# Minibinder variants against ATP synthase subunit delta

The target is ATP synthase subunit delta from Planctomycetota, possibly a single domain of it.

Target sequence: MRVWLSRCDESLRHVFSVGTSMTQQQQPAVRIPSVMEDPSVDSIARVYADALLDAVGKEQQSELISELESFVQDVLPRNAEFQRLLNSAAVSRDDKLSLIERVLGDRGSAVLVNFLKVLARHGRLDILGPICRQVGLQSELRAGRRRVQVVSAIPATPALHKLVQESLSKSLDFTPIVEWSVDESLVGGLRIRVGDTVYDGSLRSRLRQMQQRVEQRSTHEIQSGRDRFSHPEGD

Starting binder: GEEMKRRVERIFEDYRDILAALGGASKEQKELLNELFENLMSDEELQEEFLRAIEEGTFSEWFKEQIRKIAEKRKKKS

All structures and binding effects described here come from computed models of the complex, not from measurements.

## The first and third helices

What does L19S+I54L do to the starting binder, where L19 rests on target A51 and I54 on target S43 and V47?

Prediction: The modelled interaction gets weaker, so the start remains the parent, meaning the best design so far. S19 loses its hold on the target, and L54 keeps only V47. Lost nonpolar packing may be responsible, at either position or both.

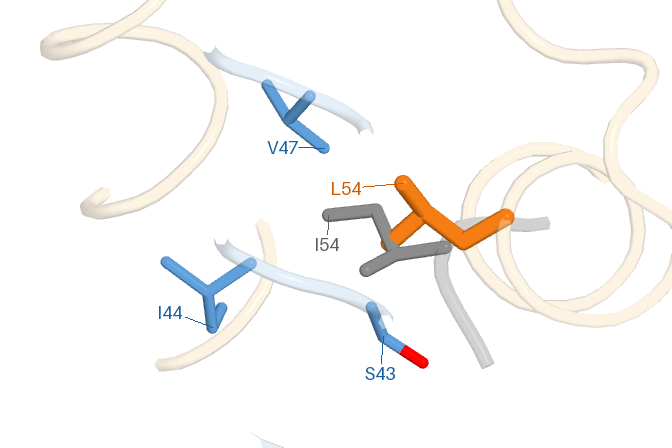
I54L near target S43, I44 and V47, with the old side chain gray, the new one orange and target residues blue. These views use one predicted model apiece and draw its polar contacts as dashes; the description keeps to bonds found in a majority of the models.

Binder I18 sits among target Y48, A51, F115 and V118. How does I18K fare?

Prediction: It is strongly disfavored by the calculation, which finds no reliable placement for the binder. This hydrophobic pocket probably cannot compensate for burying a charge.

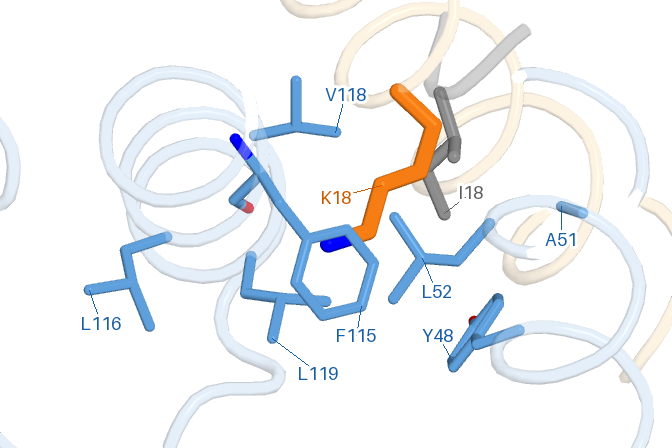
I18K laid onto the parent's pose, among target Y48, A51, F115 and V118.

What about D17H+G57D, given that binder D17 hydrogen-bonds to target H122 and G57 grazes target R46?

Prediction: The mutant underperforms in silico. H17 keeps the hydrogen bond and leans on H122, D57 forms a salt bridge with R46, and the binder shifts. These seemingly useful contacts do not explain the loss.

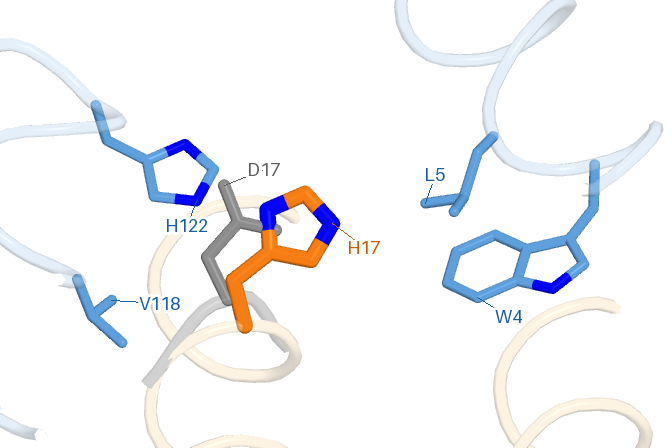
D17H beside target V118 and H122, with the parent laid onto the new pose.

Binder Y15 covers target V47 and A51 and hydrogen-bonds to target D54. What follows from Y15E?

Prediction: The modelled interaction gets much weaker, and no dependable pose emerges. Glutamate likely sacrifices the ring's packing while bringing a negative charge near D54.

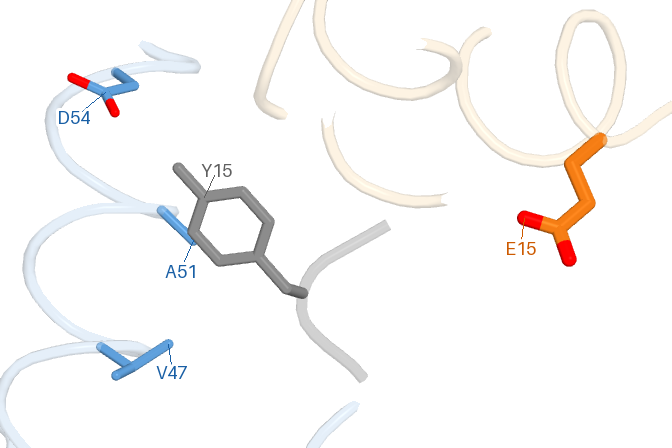
Y15E laid onto the parent's pose, near target V47, A51 and D54.

How does I54R+E56L compare, when binder I54 lies against target S43 and V47 and E56 just reaches target R46?

Prediction: The calculation disfavors it. R54 only brushes target S40, S43, I44 and V47, L56 has no lasting contact, and binder I11 leaves target I44. A long, charged side chain may fit poorly at 54, though its effect is not isolated.

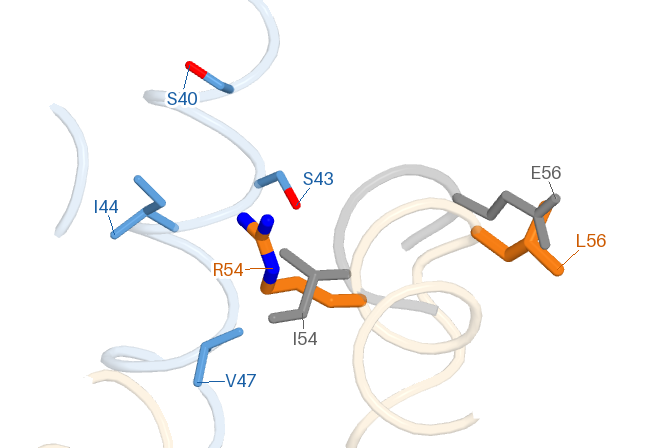
I54R+E56L with target S40, S43, I44 and V47.

What happens with I54V+K75A, which alters that same contact with target S43 and V47, plus a binder lysine with no steady target partner?

Prediction: The modelled interaction gets stronger, and this mutant becomes the parent. In a shifted pose, V54 keeps both contacts and adds target P39. Binder E55 hydrogen-bonds to S43, although I11 leaves target I44. The smaller valine plausibly seats better, but K75A may contribute.

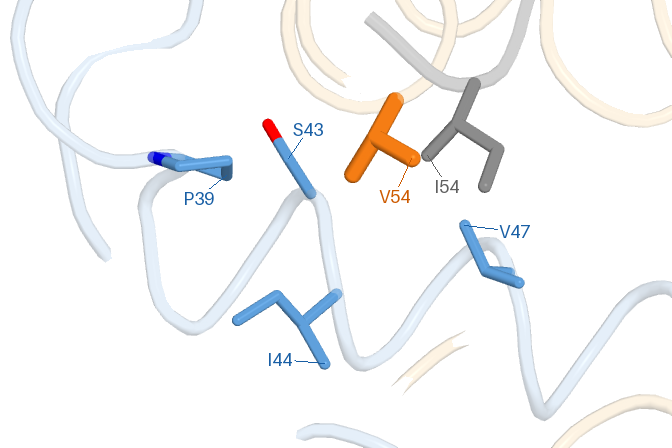
I54V among target P39, S43, I44 and V47.

Binder Y15 still rests on target V47 and A51. What does Y15L do?

Prediction: The mutant is level with the parent in silico and is not kept. The binder moves, and leucine only skims target V47, Y48 and A51. A smaller nonpolar residue seems tolerable in this background.

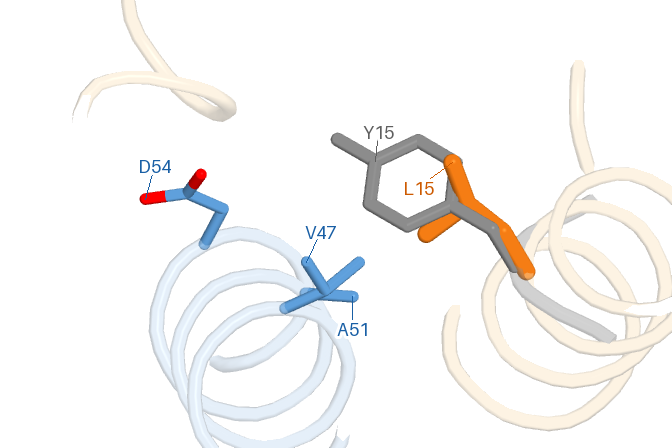
Y15L near target V47, A51 and D54.

## The loop after the first helix

Binder A21 lightly touches target N114 and V118. What is the effect of A21I?

Prediction: It outperforms the parent in silico and is carried forward. I21 settles against V118, and in the adjusted pose binder I18, L19 and Q29 reach target L52, L12 and F16, respectively. Added hydrophobic contact probably outweighs the loss of binder E55's hydrogen bond.

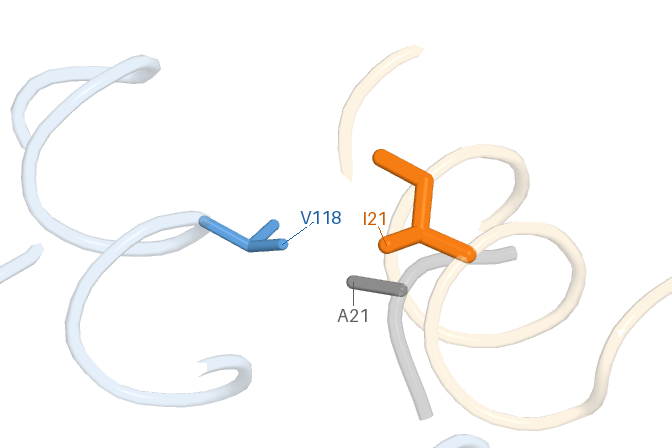
A21I beside target V118, with the parent laid onto the new pose.

How does G23N+F59L fare, given binder G23's backbone hydrogen bond with target D9 and F59's contact with target V47?

Prediction: The calculation heavily disfavors the pair. N23 meets target A55 instead of D9, L59 stays on V47, and the binder shifts away from target L52, L12 and F16. The loop may need glycine's flexibility, position 59 may need its ring, or both.

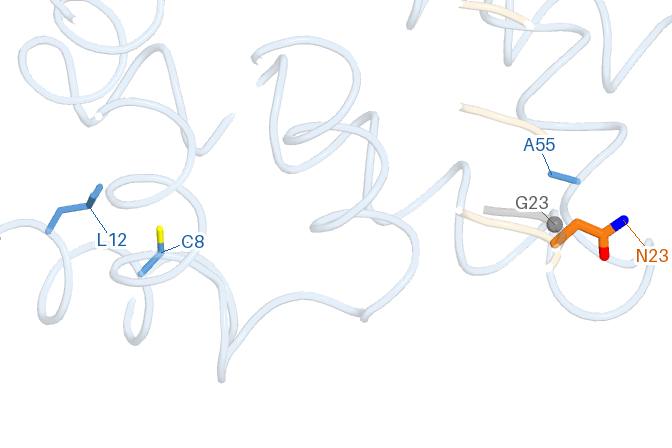
G23N near target C8, L12 and A55.

## The early turns of the first helix

Binder D14 lies against target Y48 and H122, hydrogen-bonds to both, and pairs with target R124. What does D14F change?

Prediction: The modelled interaction stays about as strong, and the parent stands. F14 nestles against target Y48, V118, L119 and H122, apparently trading polar bonds for nonpolar packing of similar worth.

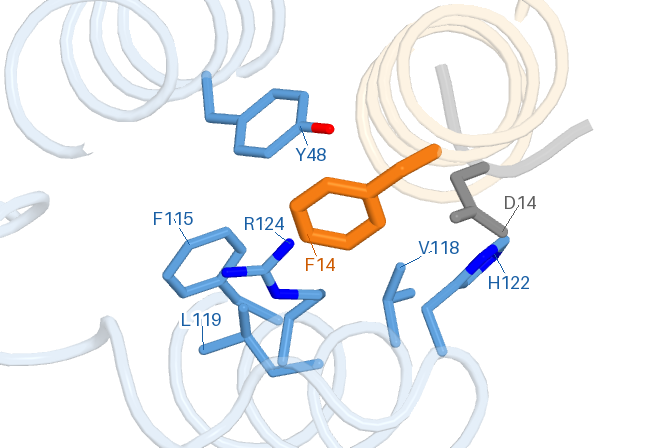
D14F among target Y48, V118, L119, H122 and R124.

Binder R7 makes no consistent contact with the target. What comes of R7L?

Prediction: The replacement is favored by the calculation and joins the parent. L7 rests on target D38 and the pose adjusts: binder I21 moves from target V118 to F115 and N114, and E55 regains its bond to target S43. Since leucine is no obvious partner for aspartate, the benefit may come from this reseating.

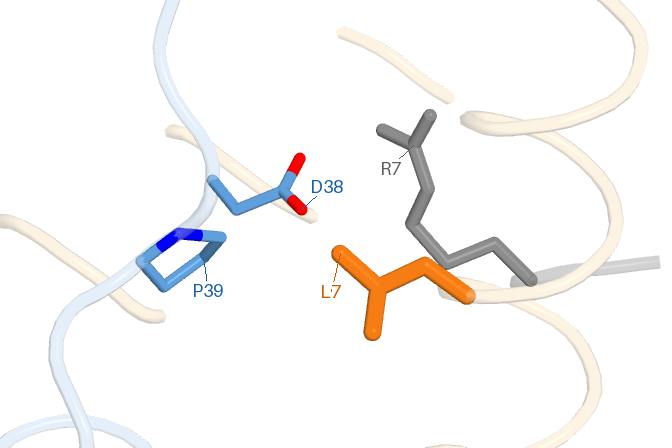
R7L beside target D38 and P39.

## The hydrophobic center

Binder V54 now fits among target P39, S43, I44 and V47. How does V54L compare?

Prediction: It underperforms by a wide margin in silico. L54 keeps S43 and V47 but loses P39 and I44, while binder I11 and I18 lose target I44 and L52, respectively. The site appears to prefer a compact side chain that branches next to the backbone.

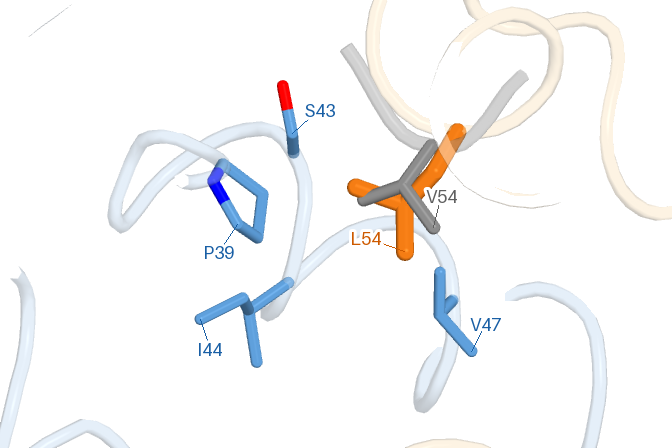
V54L among target P39, S43, I44 and V47.

What about I18L+V54Y, which changes that valine along with the isoleucine touching target Y48, A51, L52 and F115?

Prediction: The modelled interaction gets far weaker. L18 exchanges L52 for target V118. Y54 touches target V35, S43 and V47 and hydrogen-bonds to the I44 backbone, while binder L7 loses its contact and R10 its hydrogen bonds. Bulky tyrosine may displace the binder, though I18L could share the blame.

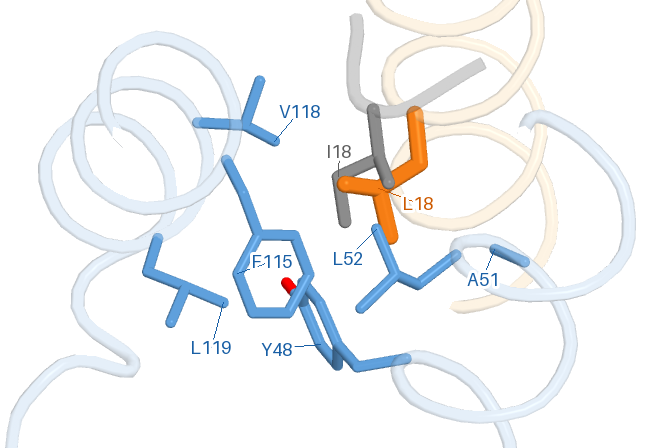
I18L among target Y48, A51, L52, F115 and V118.

## Around the hydrophobic center

Binder R10 hydrogen-bonds to the backbone of target H122 and G123 and lies against target R124. What does R10Q do?

Prediction: The calculation has no clear preference, so arginine stays. Q10 merely grazes target Y48 and R124. Relief from repulsion between the arginines may offset the lost bonds.

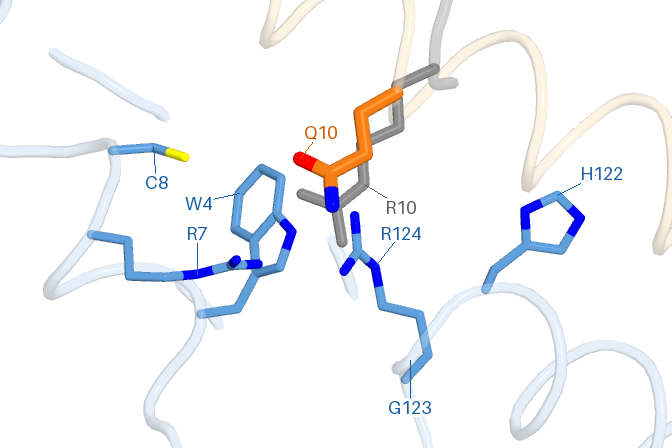
R10Q near target H122, G123 and R124.

How does Y15L fare now that the parent carries I21 and L7, with Y15 still on target V47 and A51?

Prediction: This time it underperforms in silico. Leucine again makes only glancing contact, and as the binder shifts, I18 loses target L52 and I21 loses target N114 and F115. The ring may help support this parent's particular pose.

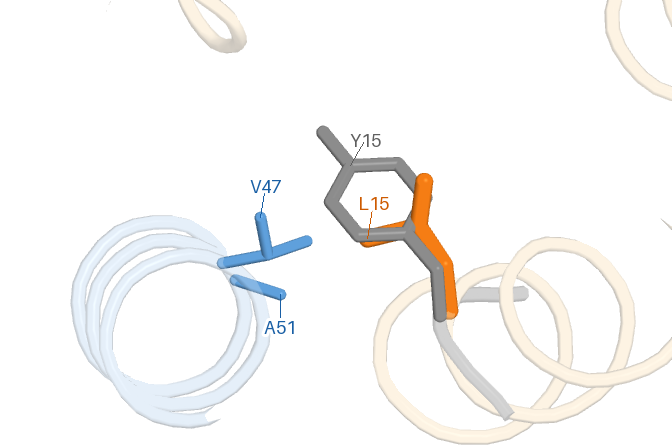
Y15L beside target V47 and A51.

Binder K64 forms a salt bridge with target D54. What follows from K64Y?

Prediction: The modelled interaction is essentially unchanged, and the replacement is not kept. Y64 touches target W4 and D54 and hydrogen-bonds to the latter, perhaps making up for the lost charge pair.

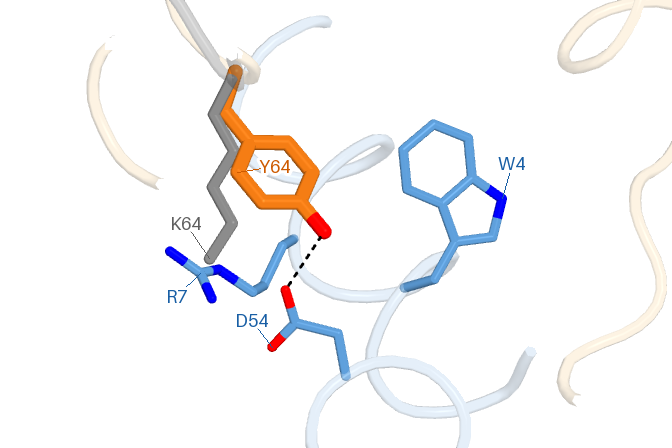
K64Y near target W4, R7 and D54, with the parent laid onto the new pose.

Binder I21 contacts target A55 and F115, and its backbone hydrogen-bonds to target N114. What does the reversal I21A do?

Prediction: The calculation disfavors it. Alanine scarcely reaches target N114 and V118, and binder I18 loses target L52, though L22 picks it up. This again suggests that nonpolar bulk helps at 21.

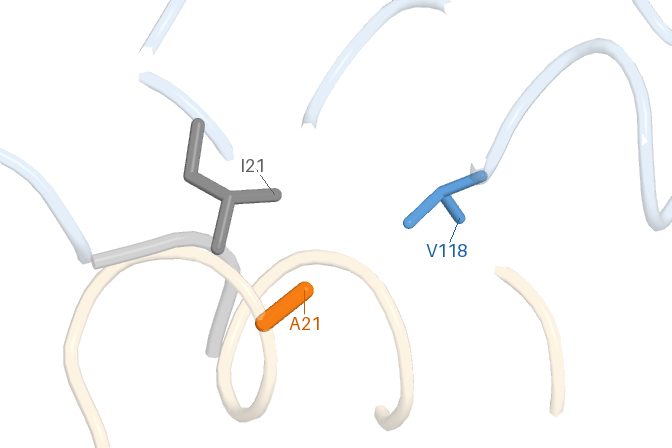
I21A beside target V118, with the parent laid onto the new pose.

Binder F59 leans on target V47. How does F59Q compare?

Prediction: The modelled interaction becomes much weaker. Q59 still touches V47 and hydrogen-bonds to target D50, but the binder moves, separating L7 from target D38 and R10 from target G123. The new bond probably cannot replace the ring's hydrophobic support.

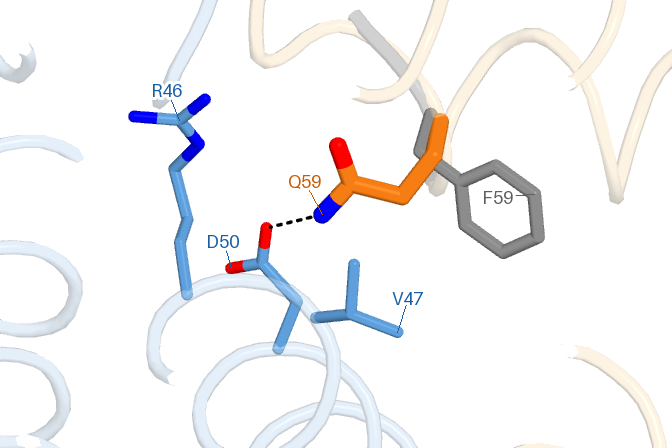
F59Q near target R46, V47 and D50, with the parent laid onto the new pose.

## The whole interface

The best design carries R7L+A21I+I54V+K75A and far outperforms the start in silico, with a confidently predicted interface.

Final binder: GEEMKRLVERIFEDYRDILAILGGASKEQKELLNELFENLMSDEELQEEFLRAVEEGTFSEWFKEQIRKIAEKRAKKS

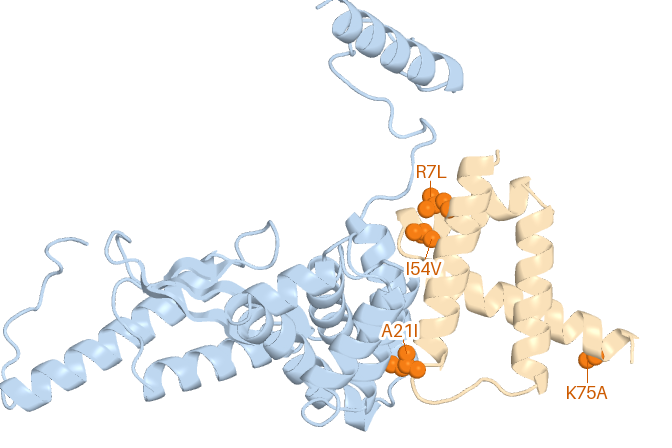
The final complex, with the target pale blue, the binder pale orange and side chains that differ from the start as orange spheres.

The predictions favor a binder that covers target V47, Y48, A51, L52 and F115 with nonpolar side chains: isoleucine at 18, isoleucine over alanine at 21, and aromatic rings at 15 and 59, although leucine passes at 15 in one background. At binder position 54 they favor compact valine, fitted among target P39, S43, I44 and V47, and at 7 leucine over arginine.

The polar contacts of binder R10, D14 and K64 look more negotiable, since each accepts a quite different residue with little computed change. The predictions argue against charge at 15 or 18, larger side chains at 54 and glutamine at 59. An extra hydrogen bond or salt bridge does not ensure a stronger modelled interaction when the pose moves with it.